Changing a nanobody against a Pseudomonas aeruginosa Hpt domain-containing protein

The target sequence is: MTPDQMRDASLLELFRLEAEAQTQVLNAGLMALERSPTQADQLEACMRAAHSLKGAARIVGLDAGVRVAHVMEDCLVEAQDGRQC

The starting nanobody, numbered sequentially like the target, is: EVQLAESGGGLVEPGGSLRLSCAASGRPISNYDMGWGRQAPGKQRELVATILLNGRIMYVDSVKGRFTISRDNAKNTVYLQMNSLKPEDTAVYYCNANRLPTRYGGPDSWGQGTQVTVSS

Predicted structure:
């Protein structure tokens, strides 16, 4: 999507693009963490992606999405502290 | 704990402009999603504009093109420029901060609000 199209895009269109991008980051990070669960860089990348999903879901008003992203954040915080979630 | 103080509200005629400011203290805003919500009489408070940590700016469709959110990390302040104001924009406007979580959670903080009234 071009900058002009993003300026004109509806909130739901922007949410879809954000969710798609952040889901790709999460998929890649979670696959790497399956191999080696203590990779700090991958845990941080997943955390930031989950947080971005939560932020986007909040303004769209998608409460279920906010709750799912929040649970993902909680699990990733536990993993950053050395606990498996 | 981040503390948020809104200012800049007031009474304005339809078509007018206001600039809201949100001064944050206690924590740097660079680690927060920052946003503005509003609560009209008899309604729930809802976000209308946000700057995500990754830099993505999102607006609800009803304010898109009229409102501009911006952030100044050096001043620890967030702004909302409101142009072409309509009576339906009348609400208490609240600054919002949502932190990247830590072991002890990621608190959602709201300011005390500033009244915006758009009336002829």
């Amino acid at each position: 999507m071009t900058p002009d199209q993003m300026r004109d895009a509806s909130l739901l269109e922007l949410f879809r693009l954000e969710a798609e991008a952040q889901t790709q980051v999460l998929n890649a990070g979670l696959m790497a963490l399956e191999r080696s669960p203590t990779q700090a860089d991958q845990l941080e990348a997943c955390m930031r992606a989950a947080h971005s999903l939560k932020g986007a879901a909040r303004i769209v008003g998608l409460d279920a999405g906010v709750r799912v992203a929040h649970v993902m954040e909680d699990c990733l915080v536990e993993a950053q502290d050395g606990r498996q979630c | 704990e981040v503390q948020l103080a809104e200012s800049g509200g007031g009474l304005v005629e339809p078509g007018g402009s206001l600039r809201l400011s949100c001064a944050a203290s206690g924590r740097p805003i660079s680690n927060y999603d920052m946003g503005w919500g509003r609560q009209a009489p008899g309604k729930q408070r809802e976000l209308v504009a946000t700057i995500l940590l990754n830099g993505r700016i999102m607006y609800v469709d009803s304010v898109k093109g009229r409102f501009t959110i911006s952030r100044d990390n050096a001043k620890n302040t967030v702004y909302l420029q409101m142009n072409s104001l309509k009576p339906e924009d009348t609400a208490v406007y609240y600054c919002n901060a949502n932190r990247l979580p830590t072991r002890y959670g990621g608190p959602d903080s709201w300011g005390q609000g500033t009244q915006v009234t758009v009336s002829s």

All structures and outcomes here are computed, so calling a design better or worse reflects a prediction, not a measured affinity.

The starting nanobody is the first reference for comparison. Its N98, in CDR3, lies against target R58 and hydrogen-bonds through its backbone to target H51. What does N98I do? The modelled interface deteriorates sharply, and the mutant cannot be placed reliably on the target. Isoleucine has the same backbone groups, so the likely problem is its branched, nonpolar side chain, which may crowd this polar spot or distort the loop.

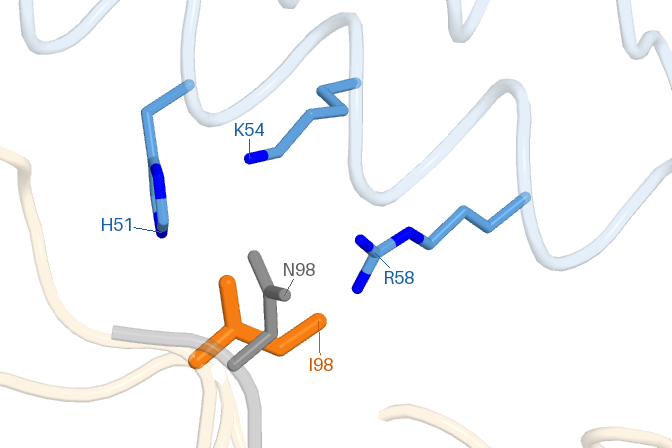
N98I is shown near target H51, K54 and R58, with the old side chain gray, the new one orange and target residues blue. Each close-up shows one of several predicted models, with close polar atoms joined by dashes; the text counts only contacts that most of the models share.

In CDR2, R56 rests against target E18 and forms a salt bridge with it. How does R56F fare? It is predicted to bind far more weakly, with no dependable binding position. Phenylalanine offers no partner for the glutamate's charge, which suggests that covering E18 is not enough.

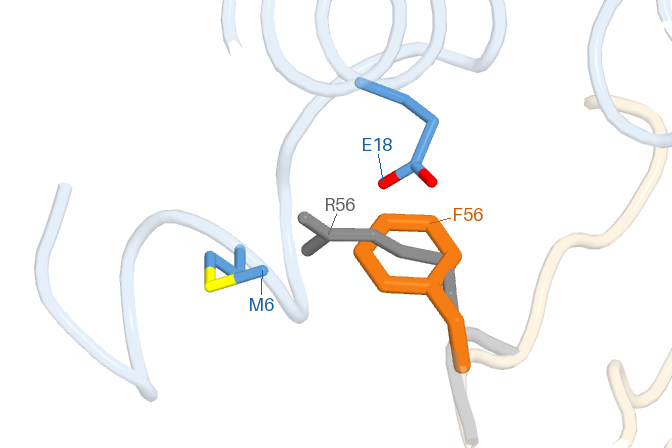
R56F is overlaid on the reference pose, with target M6 and E18.

L100 in CDR3 sits against target M47, R48 and H51. What happens with L100I? The prediction is essentially unchanged, and the reference stays. Isoleucine touches the same residues, so this patch seems to accept either shape of aliphatic side chain.

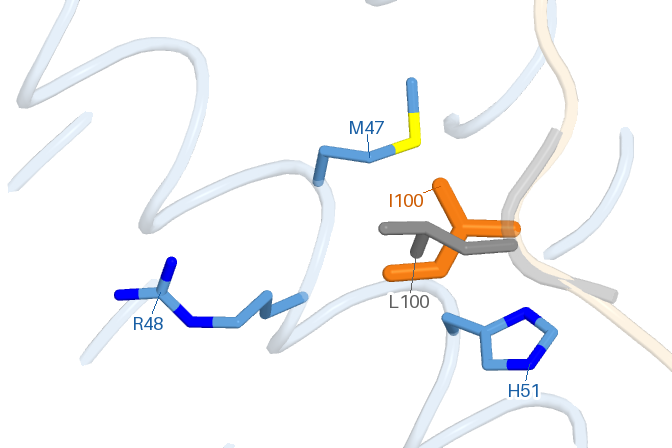
L100I appears beside target M47, R48 and H51.

Its neighbor P101 contacts target M47, E73 and V77. What is the effect of P101M? This mutant comes out behind in the prediction. Methionine keeps E73 and V77, reaches target H70 and makes a backbone hydrogen bond to E73, but both it and binder L100 lose M47. Elsewhere, binder K64 loses its hydrogen bond to the backbone of target A9, and binder D61 approaches the like-charged target D8. Proline's compact ring may hold the loop in a better-fitting shape.

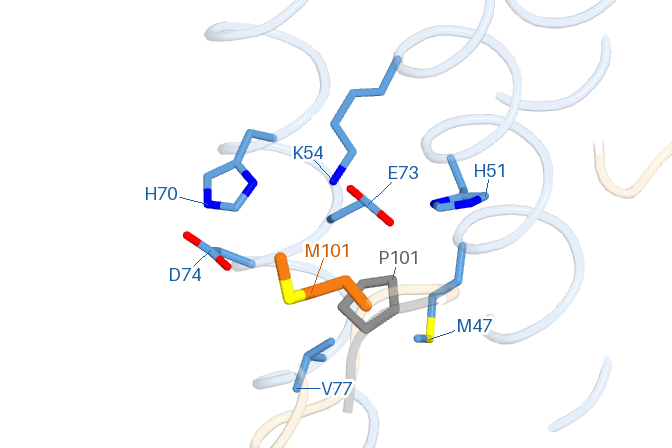
P101M is shown with target residues including M47, H70, E73 and V77.

N54 in CDR2 hydrogen-bonds to target E18 and S52. In CDR3, R99 only grazes target H51, and G105 has no lasting contact. How does N54S/R99P/G105E compare? It is predicted to bind more tightly and becomes the reference. S54 still bonds to E18 and, through its backbone, to S52, while P99 and E105 remain marginal to the interface. Binder N31 gains a hydrogen bond to target R48, and binder D33 loses one to H51. Serine may fit more easily, or proline may stiffen CDR3, but no single change can be credited.

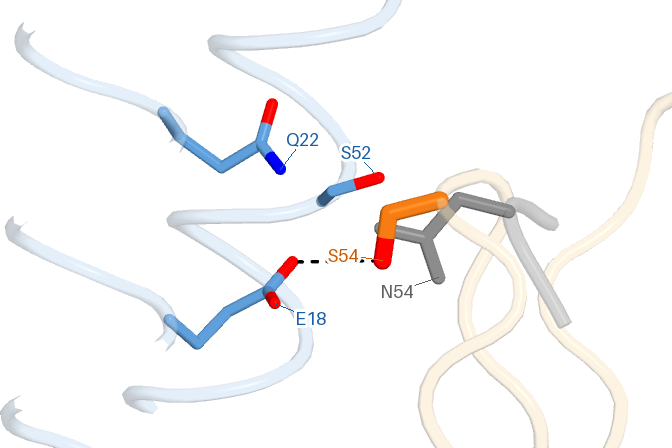
N54S is drawn with target E18, Q22 and S52.

Within CDR3, P101 still meets target M47, E73 and V77, R103 now just brushes V77, and E105 makes no regular contact. What follows from P101F/R103L/E105Y? These changes are predicted to destabilize the complex greatly. F101 has none of proline's steady contacts, L103 still only brushes V77, and Y105 finds no partner. Losing P101 is a plausible cause, consistent with P101M, although the other changes may contribute. Added hydrophobic bulk seems of little use when it does not reach the target.

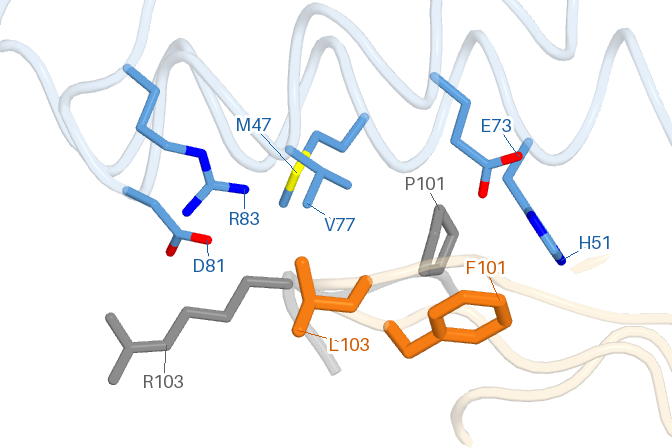
P101F and R103L are shown with target M47, H51, E73, V77, D81 and R83.

D33 in CDR1 now makes only glancing contact with target H51 and G55. What does reversing its charge with D33R do? The modelled interface improves, and this mutant is the new reference. Arginine lies against both H51 and G55, probably because its length lets it cover the surface left open by glycine's missing side chain. That apparently outweighs its closeness to the positive target R58 and the loss of binder N96's hydrogen bond to R58.

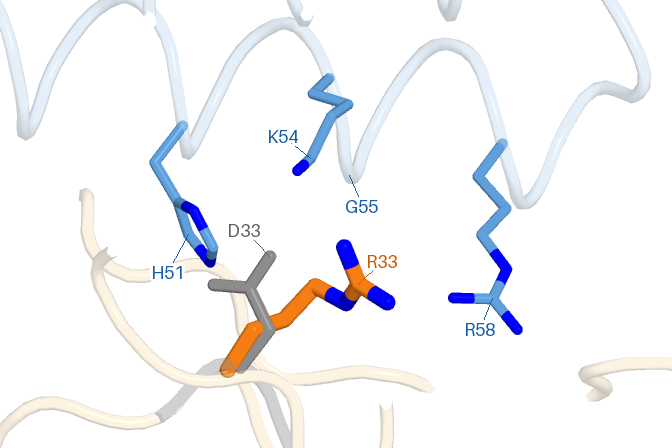
D33R appears with target H51, K54, G55 and R58.

In CDR2, T50 touches target I59, L53 lies against target H51, and I57 skims target L14. How does T50L/L53W/I57A fare? It falls far behind in the prediction, with no trustworthy placement on the target. Larger side chains at 50 and 53 may overfill existing contacts, and alanine at 57 may give the loop less support, but these effects cannot be separated.

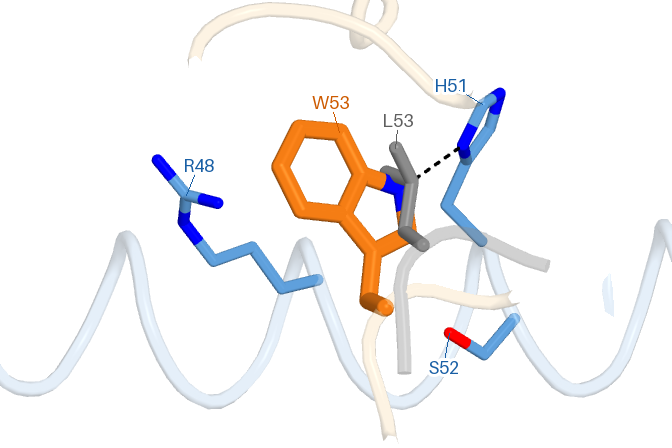
L53W is shown near target R48, H51 and S52.

R33 covers target H51 and G55, close to target R58. What happens with R33Y? Predicted binding is much weaker, and the model settles on no convincing complex. Although tyrosine removes the like-charge pairing, its rigid ring may not fit where a slender, flexible arginine does. Size alone therefore seems not to explain arginine's advantage over aspartate.

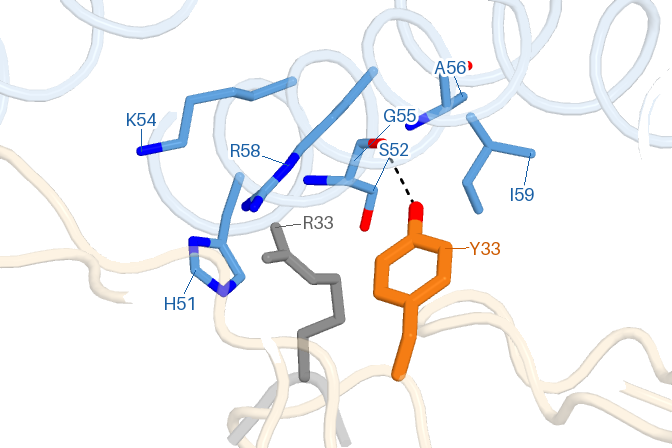
R33Y is drawn among target residues including H51, G55, R58 and I59.

R56 pairs with target E18, Y59 in CDR2 lightly touches target L11 and I59, and L100 meets target M47, R48 and H51. What is the result of R56D/Y59K/L100I? The modelled interface deteriorates severely, leaving the binding position uncertain. L100I was harmless in an earlier background, so suspicion falls mainly on R56D, which would replace a salt bridge with repulsion from E18. This mutant cannot exclude a part for Y59K.

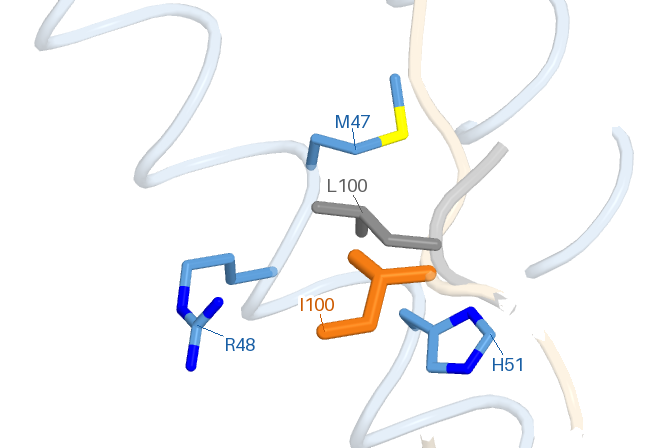
L100I is overlaid on the reference pose, with target M47, R48 and H51.

Y59 sits at the fringe of target L11 and I59, P99 grazes target H51, and D108 in CDR3 forms a salt bridge with target R58. How does Y59L/P99L/D108S compare? It is predicted to destabilize the complex heavily, and no reliable arrangement emerges. Serine cannot supply the charge that pairs with R58, and leucine at 99 may loosen the loop. Either could matter, as could Y59L.

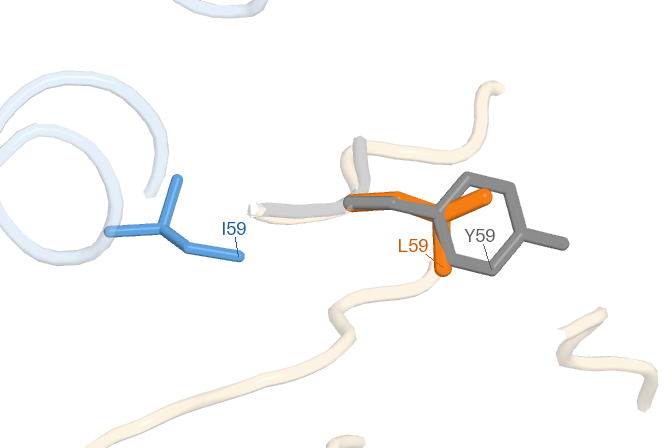
Y59L is overlaid on the reference pose beside target I59.

What does L100H do in place of the leucine that contacts target M47, R48 and H51? The mutant is predicted to bind far more weakly, and its position on the target is unresolved. Since isoleucine was tolerated, the site probably wants an aliphatic group against the methionine and the nonpolar parts of its neighbors, a role that a flat, polar ring fills poorly.

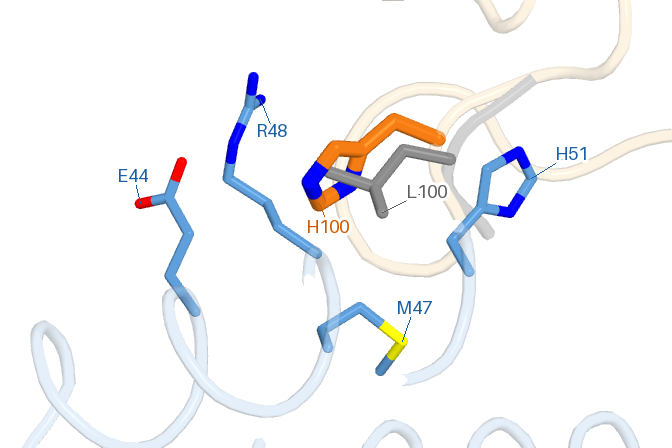
L100H is overlaid on the reference pose, with target E44, M47, R48 and H51.

D108 holds its salt bridge to target R58. What is the effect of D108E? It comes out ahead in the prediction and takes over as the reference. Glutamate makes the same salt bridge, so the contacts alone do not explain the gain. Its extra methylene may let the charges meet with less strain.

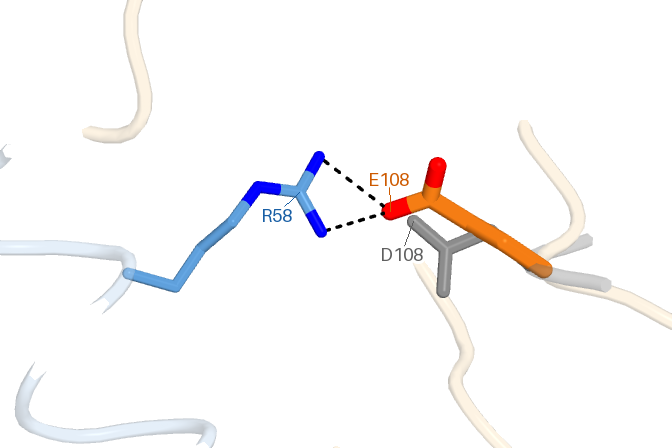
D108E is shown with target R58.

R56 still lies along target E18 and pairs with its charge. How does R56Y fare? The modelled interface deteriorates markedly. Tyrosine touches E18 and hydrogen-bonds to the backbone of target L14, but the salt bridge is gone. Binder L47 also loses contact with target I59, and binder M58 with target L11. Together with R56F and the mutant containing R56D, this points to a need for positive charge here.

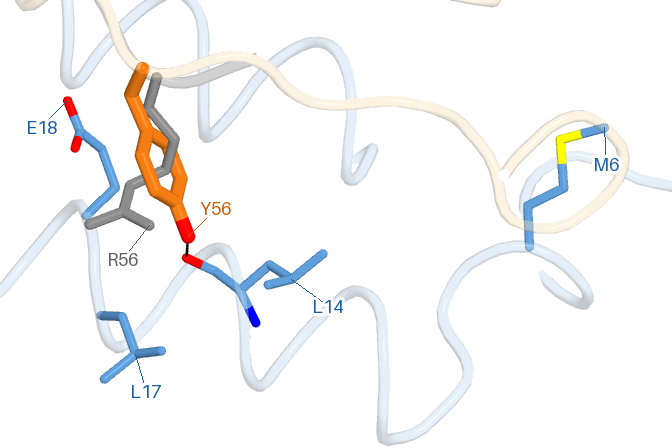
R56Y appears with target M6, L14, L17 and E18.

N98 now engages the target through its backbone hydrogen bond to H51. What happens with N98H? Binding is predicted to be weaker. Histidine keeps that bond and adds contact with H51, while binder P101 loses its own contact with that residue. The ring may nudge the loop aside. Since isoleucine also fared poorly, a small polar side chain seems to suit this position best.

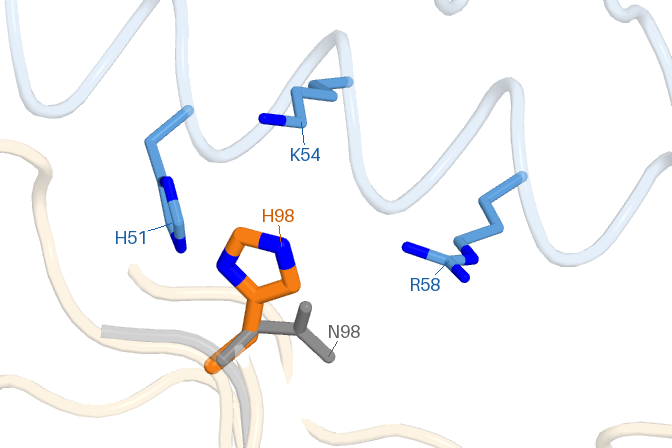
N98H is drawn with target H51, K54 and R58.

Y59 makes only faint contact with target L11. What does Y59K do by itself? The predicted binding stays about level, and the reference is kept. Lysine is just as peripheral, and binder R103 moves away from the like-charged target R83 without evident benefit. This tolerance strengthens the inference that R56D drove the loss in R56D/Y59K/L100I.

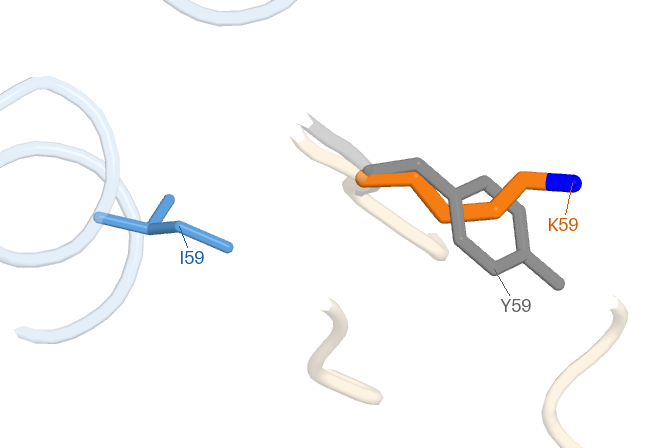
Y59K is shown beside target I59.

The best design carries D33R/N54S/R99P/G105E/D108E. It is predicted to bind much more tightly than the starting nanobody, with a confidently modelled interface.

Its sequence is: EVQLAESGGGLVEPGGSLRLSCAASGRPISNYRMGWGRQAPGKQRELVATILLSGRIMYVDSVKGRFTISRDNAKNTVYLQMNSLKPEDTAVYYCNANPLPTRYEGPESWGQGTQVTVSS

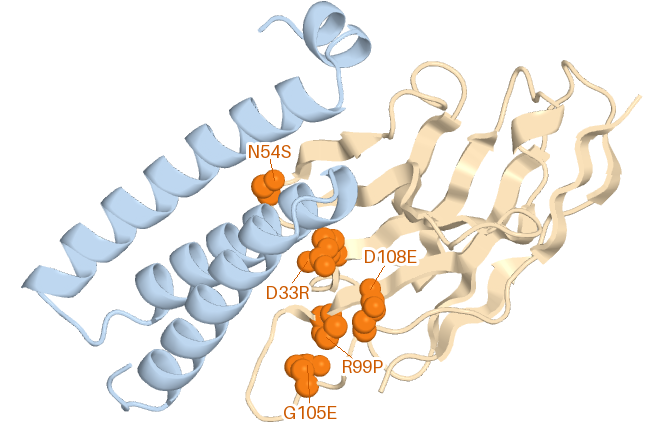
The whole final complex shows the target in pale blue and the binder in pale orange, with side chains that differ from the start as orange spheres.

The predictions favor a binder that meets this target's charges with well-placed partners: arginine at 56 for target E18, and an acid at 108, preferably glutamate, for target R58. Around target H51, they favor arginine at 33, asparagine at 98 and leucine or isoleucine at 100, with proline at 101 reaching target M47, E73 and V77. Serine at 54 and proline at 99 belong to a favorable combination, though neither is tested alone. Binder L47, T50, M58 and V60 cover the hydrophobic target patch of L11, F15 and I59, a role inferred mainly from the modelled contacts, while position 59 accepts tyrosine or lysine. The predictions argue against giving up the salt bridges at 56 and 108, replacing P101, enlarging N98, or putting aromatic rings at 33, 56 or 100.